User: The target is a DUF503 domain-containing protein from Aerococcus: MYVLAFELTCRLSGIQSLKDKRRLIKSIIQRCQRNYGVSAAEIAHLDDHHFMSLGFALVSNTYSKTRNRLLQLKEEVEMTYPIEIVACDWYEGV

The starting binder is a nanobody: QVQLQESGGGLVQPGGSLRLSCAASGFPGIVLSLSWVRQAPGEGREWVSAIIREGGLIYYADSVKGRFTIARDNVKNTLYLLMDSLKSDDTAVYYCARGVKDPSRRHFIRIWGQGTQVTVSS

Folding the sequences together gives this model.
């Protein structure tokens, strides 16, 4: 059994309020859950409208397919939303 | 095969208004998520506005908030950008754009239109 996760840390541009940040995060999480079936949450920078950290996780018995699915999620977020991903930290579990 | 085509650009005086259109064709259905991005001469690209289906997101860059309005016509599969109170700083080529999955490469890429020029000068 593989549990793969990553944390995406993103710089937000053109956002001046936490209300606008929350709307952006809600949209990203809903899209990723729908398209990739991930567990997802905001995990850091909760009071900072300049940055966000989003965690995404999958469980599987197929490591390489799961890793590629999370990489596709990362690409989709980059191509869809007004954000810059500045860090991607991987976590693996049993 | 999939295409985005912008129109409605032109020359306008400061304080004037324009409506940009983005027609989407070749997609398998109604395009529910699209964005506007602009590039001024000698500058990088700047996100202007977006409609994104998930969460009902309507995004505006702080520089255009209160002056620009994004709208969608699902019957015509067309995205609009209504620009009011135009300033010289709004002079740029305006592109509509969408992230799509490239089936042959299994990667997400951004599809762009050819752009429409907006010039704000006195």
């Amino acid at each position: 059994m593989y549990v793969l996760a990553f944390e995406l840390t993103c710089r937000l541009s053109g956002i001046q309020s936490l209300k606008d940040k929350r709307r952006l995060i809600k949209s990203i999480i809903q899209r990723c859950q729908r398209n990739y079936g991930v567990s997802a949450a905001e995990i850091a920078h909760l009071d900072d409208h300049h940055f966000m950290s989003l965690g995404f996780a999958l469980v599987s018995n197929t490591y390489s397919k799961t890793r590629n699915r999370l990489l596709q999620l990362k690409e989709e977020v980059e191509m869809t939303y007004p954000i810059e991903i500045v860090a991607c930290d991987w976590y693996e579990g049993v | 095969q999939v295409q985005l085509q912008e129109s409605g650009g032109g020359l306008v005086q400061p304080g004037g208004s324009l409506r940009l259109s983005c027609a989407a064709s070749g997609f398998p259905g109604i395009v529910l998520s699209l964005s506007w991005v602009r590039q001024a001469p000698g500058e990088g690209r700047e996100w202007v506005s977006a409609i994104i289906r998930e969460g009902g997101l309507i995004y505006y860059a702080d520089s255009v908030k209160g002056r620009f309005t994004i709208a969608r016509d699902n019957v015509k599969n067309t995205l609009y950008l209504l620009m009011d109170s135009l300033k010289s700083d709004d002079t740029a080529v305006y592109y509509c754009a969408r992230g799509v999955k490239d089936p042959s490469r299994r990667h997400f890429i951004r599809i762009w239109g050819q752009g429409t020029q907006v010039t704000v000068s006195s």

Where do they meet?

Expert: The nanobody covers two helical stretches of the target, one bearing R23, R31 and R34, the other E75, M79 and T80, along with loops around S13 and P82. Numbering is sequential along each chain, not by an antibody scheme. All structures and outcomes here are computed predictions, not measurements.

User: What do F108→N and I109→Y in the binder's CDR3 do?

Expert: They are predicted to weaken binding greatly. F108 originally rests against target E75, E76 and M79, while I109 only grazes M79. The variant has no reliable pose, so lost aromatic packing is only a possible cause. The start remains the working design.

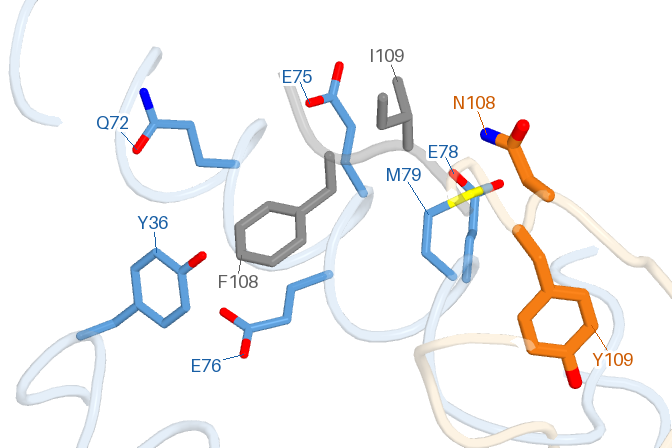
F108→N and I109→Y overlaid on the earlier pose near target E75, E76 and M79, with old side chains gray, new ones orange and target residues blue. Each close-up shows one of several predicted models, with close polar atoms joined by dashes; the text counts only contacts that most of the models share.

User: What about Y59→L in CDR2 with H107→R in CDR3?

Expert: Predicted affinity increases, and both enter the working design. Position 59 gives up a hydrogen bond to the target's S13 backbone and contact with I15, but still touches P82. Position 107 trades a hydrogen bond to target E75 for a salt bridge, and binder L32 and S33 settle against target T80. The charge pairing may drive the gain, though this trial cannot separate the substitutions.

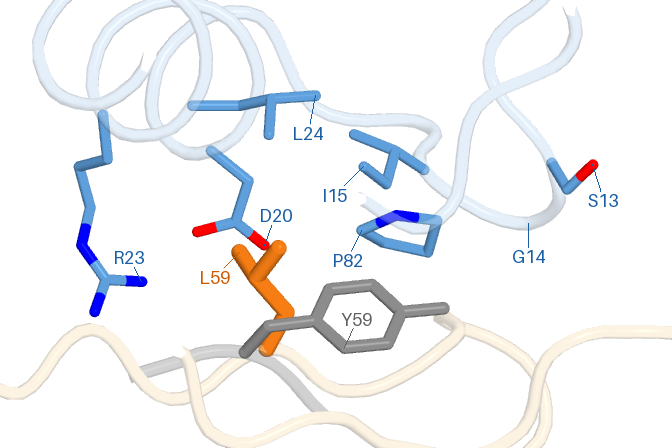
Y59→L near target S13, I15 and P82.

User: And S33→H in CDR1 with R110→Y in CDR3?

Expert: This pair is predicted to be very harmful and is dropped. S33 hydrogen-bonds to the target backbone at T80, and R110 does so at E78, M79 and Y81. Rings may fit poorly where these side chains meet the backbone, but no dependable pose emerges to confirm it.

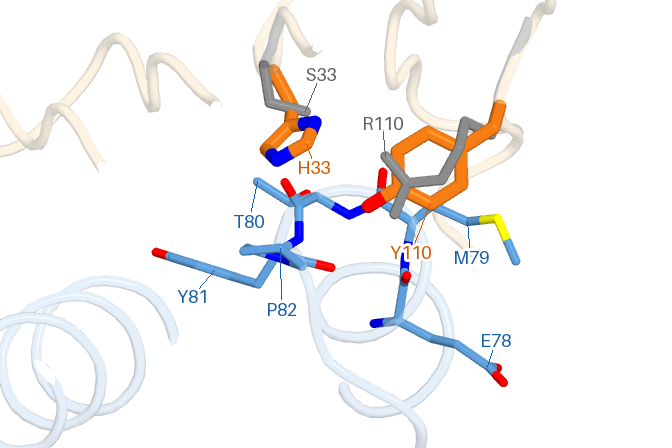
S33→H and R110→Y overlaid on the earlier pose beside target E78 through P82.

User: How does R107→I fare alone?

Expert: It is expected to reduce affinity sharply, so R107 stays. Isoleucine still touches target E75 but cannot form the salt bridge, and binder L32 and S33 lose their hold on target T80. Packing alone seems insufficient beside this acidic residue.

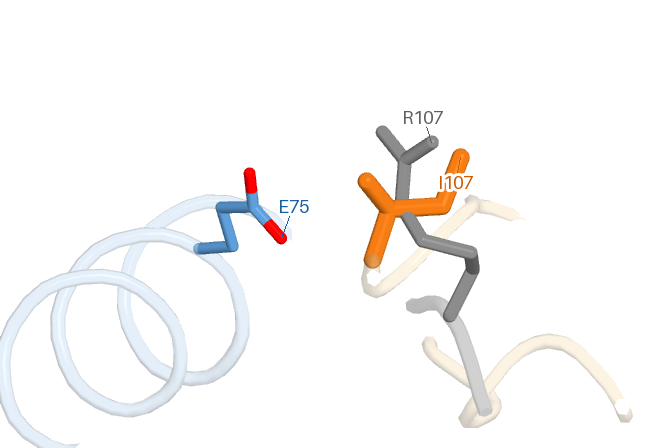
R107→I beside target E75.

User: What happens with K101→Y in CDR3?

Expert: The substitution is predicted to be helpful and joins the working design. The lysine has no stable target contact, and the tyrosine only brushes target Q72, so the contacts do little to explain the gain.

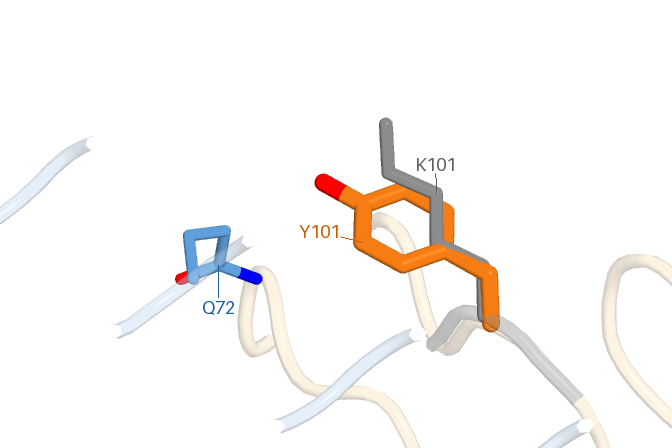
K101→Y near target Q72.

User: And L32→Y in CDR1?

Expert: Predicted affinity decreases steeply, and L32 is kept. The leucine lightly touches target R31 and T80, whereas tyrosine lies against both. The added contact does not explain the loss, although the larger ring may be hard to accommodate.

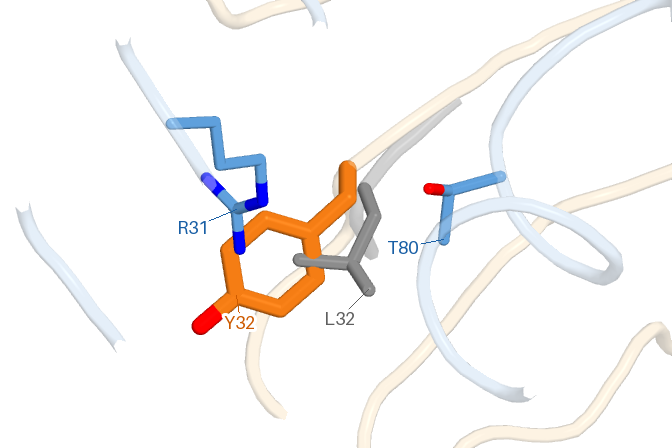
L32→Y beside target R31 and T80.

User: What about I109→P with R110→M?

Expert: Together they are predicted to weaken binding severely, and neither is retained. No trustworthy pose is available. Methionine cannot reproduce R110's hydrogen bonds to the target backbone, and although I109 hardly meets target M79, a proline there could distort CDR3.

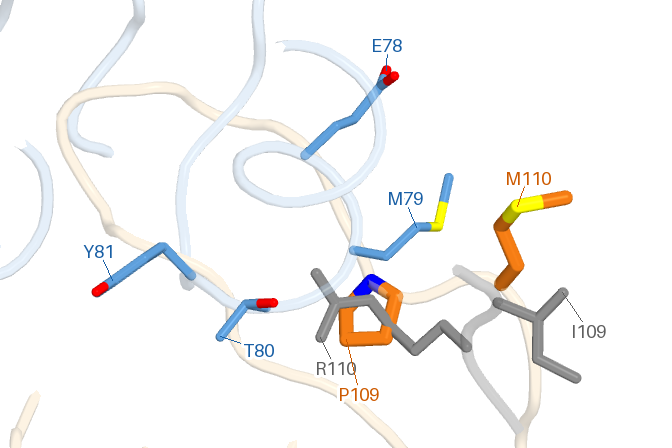
I109→P and R110→M overlaid on the earlier pose near target E78 through Y81.

User: How about I52→L in CDR2 with R110→K?

Expert: These are expected to reduce affinity, leaving the working design unchanged. L52 keeps contact with target Y81 but loses T80. K110 still lies against target M79 but lacks arginine's hydrogen bonds to the backbone. Either loss could matter, conservative as both substitutions look.

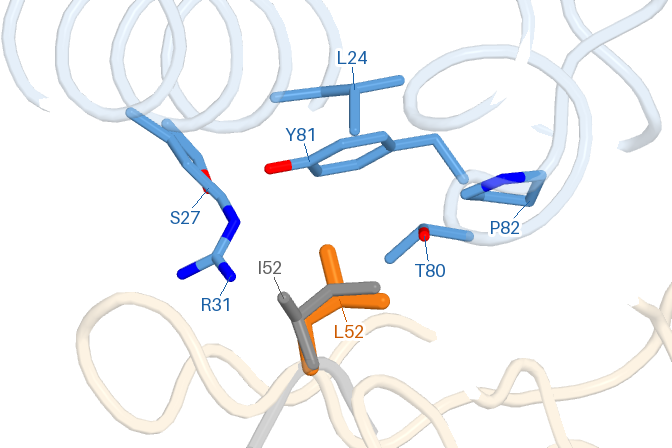
I52→L near target T80, Y81 and P82.

User: What do E54→Y in CDR2 and R106→Y in CDR3 do?

Expert: They are predicted to be strongly harmful and are set aside. E54 forms salt bridges with target R31 and R34, while R106 just reaches target Q72. Removing the acid is a plausible cause, but the variant cannot be placed with confidence.

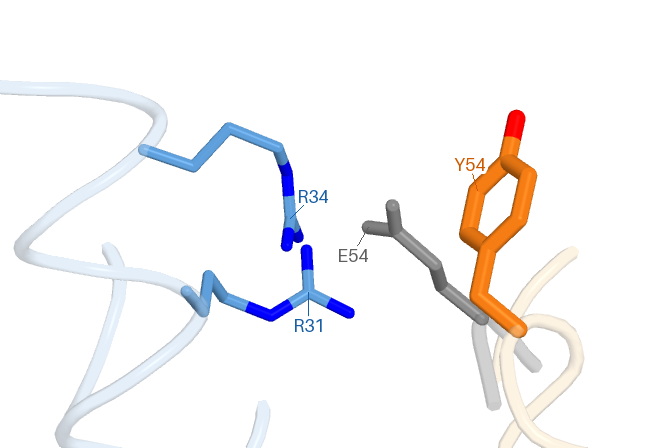
E54→Y overlaid on the earlier pose beside target R31 and R34.

User: And R53→L with G55→E, both in CDR2?

Expert: This pair is predicted to strengthen binding, and both are carried forward. Position 53 has no lasting target contact before or after. E55, unlike the glycine, forms salt bridges with target R31 and R34, while E54 keeps only its bridge to R34. Binder framework residues E46 and W47 also gain contacts on the target's S13 loop. A more negative CDR2 probably suits this basic patch, and both substitutions shift the charge that way.

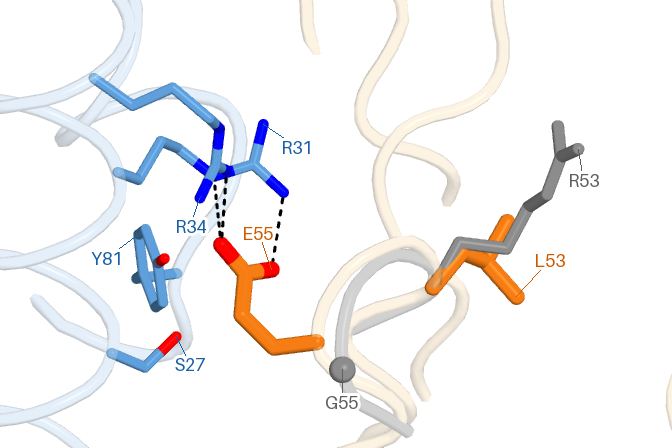
R53→L and G55→E near target S27, R31 and R34.

User: What about E54→R with R110→K?

Expert: Predicted affinity decreases, so neither is adopted. At position 54, a salt bridge to target R34 gives way to two neighbouring positive charges. K110 again lacks the hydrogen bonds to the target backbone. Both changes may contribute.

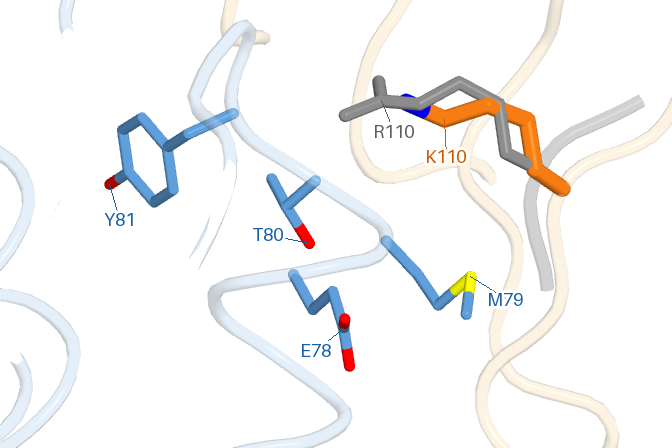
R110→K beside target E78, M79 and Y81.

User: What does R110→M do by itself?

Expert: It is predicted to be harmful, and R110 remains. Methionine preserves packing against target M79 but loses the hydrogen bonds to the E78, M79 and Y81 backbone, suggesting that arginine's polar tip matters. Framework contacts with the target's S13 loop also slip. The penalty is milder than with I109→P included, hinting that proline adds its own cost, though the working design differs between those trials.

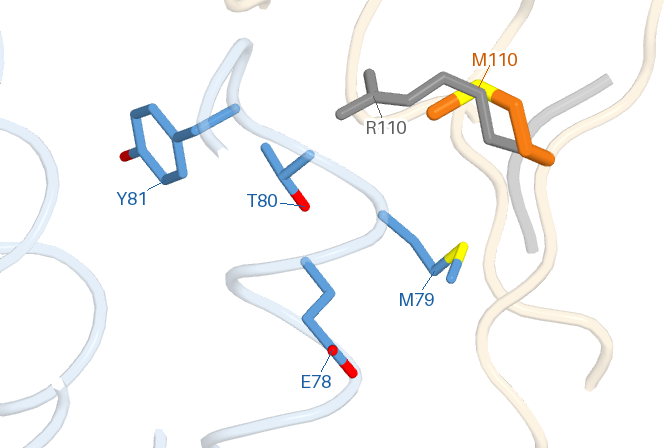
R110→M beside target E78, M79 and Y81.

User: How do L57→Y in CDR2 and F108→N fare?

Expert: They are expected to reduce affinity substantially and are not kept. Y57 extends leucine's contact with target R23 to L24 and S27, and hydrogen-bonds to the L24 backbone. N108 adds a hydrogen bond to target E75 and still touches E76 and M79, but loses Q72. The new polar contacts may not make up for the phenyl ring, or the tyrosine may carry a cost of its own.

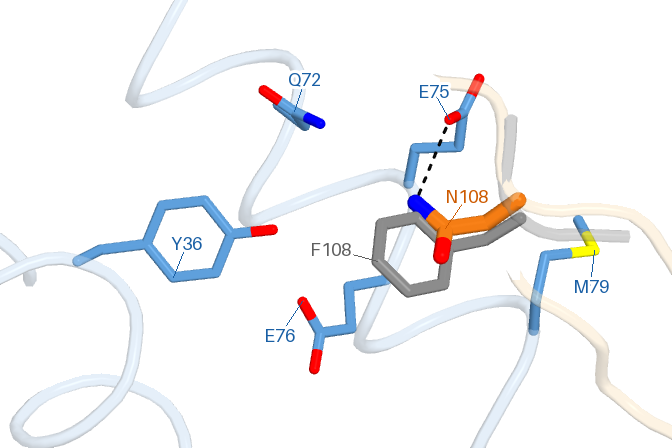
F108→N among target Q72, E75, E76 and M79.

User: And G99→F with R107→K, both in CDR3?

Expert: Predicted affinity decreases markedly, and the working design stands. F99 presses against target M79, which glycine scarcely reaches, but K107 has no steady contact with the target, so the E75 salt bridge disappears. Lysine may lack arginine's reach, or the new ring may disturb the loop.

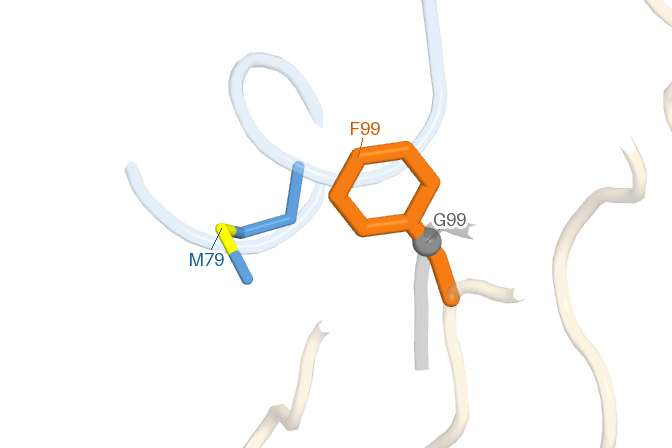
G99→F beside target M79.

User: What happens with L32→D and S33→A?

Expert: The pair is predicted to weaken binding greatly and is discarded. D32 leaves target T80 for a salt bridge with R31, A33 loses serine's hydrogen bond to the T80 backbone, and the binder shifts position. The new charge pair apparently cannot compensate for the loosened grip on T80.

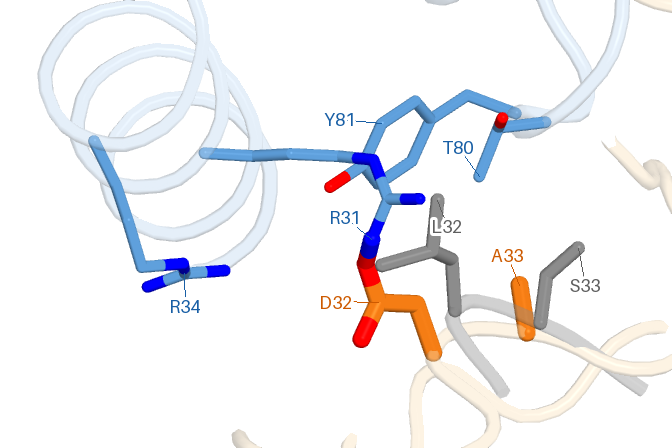
L32→D and S33→A near target R31 and T80, with the old binder overlaid on the new pose.

User: What about L59→Q with F108→R?

Expert: These are predicted to be highly harmful, and neither is taken up. In the working design, L59 nestles against target I15, D20 and L24, and F108 against Q72, E75, E76 and M79. Polar replacements plausibly spoil both packing sites, but there is no reliable pose to inspect.

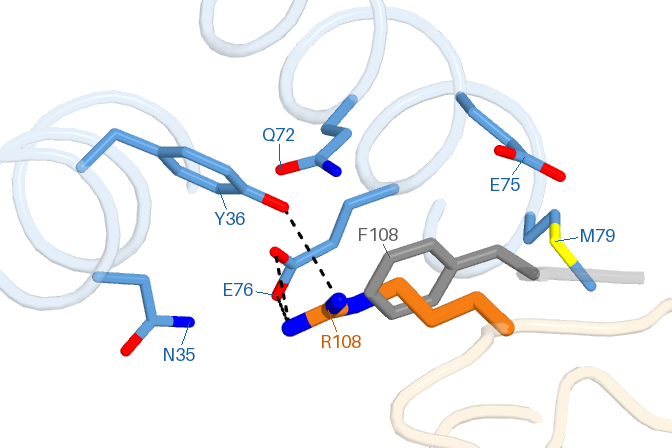
F108→R near target Y36, Q72, E75, E76 and M79.

User: Which design ranks best overall?

Expert: The one carrying R53→L, G55→E, Y59→L, K101→Y and H107→R. Its predicted binding is far stronger than the start's, and its interface is modelled with confidence.

Its sequence is: QVQLQESGGGLVQPGGSLRLSCAASGFPGIVLSLSWVRQAPGEGREWVSAIILEEGLILYADSVKGRFTIARDNVKNTLYLLMDSLKSDDTAVYYCARGVYDPSRRRFIRIWGQGTQVTVSS

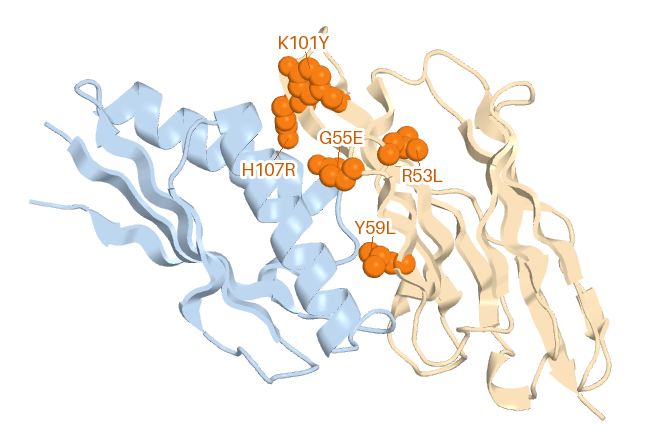
The whole final complex, with the target pale blue, the binder pale orange and side chains that differ from the start as orange spheres.

User: What does this target want from a binder?

Expert: The predictions favor a CDR3 that grips the target from Q72 to Y81. That means arginine at binder position 107 to pair with target E75, and arginine at 110 to hydrogen-bond to the backbone at the helix end. Single substitutions support both. Phenylalanine at 108 appears to supply important packing, although it is only ever replaced alongside another residue.

In CDR2, they favor acids at 54 and 55 facing target R31 and R34, a neutral residue at 53, and hydrophobic packing from I52 and L59, all on the evidence of paired substitutions. In CDR1, leucine at 32 and a small hydrogen-bonding serine at 33 suit target T80. Tyrosine is preferred to lysine at binder position 101, for unclear reasons.

The changes to avoid are a bulky ring at 32 and the loss of either interface arginine at 107 or 110. Positive charge facing target R34, polar replacements at 108 and proline at 109 are probably unfavorable too. Extra contacts alone do not guarantee higher predicted affinity, especially when they come at the expense of these anchors.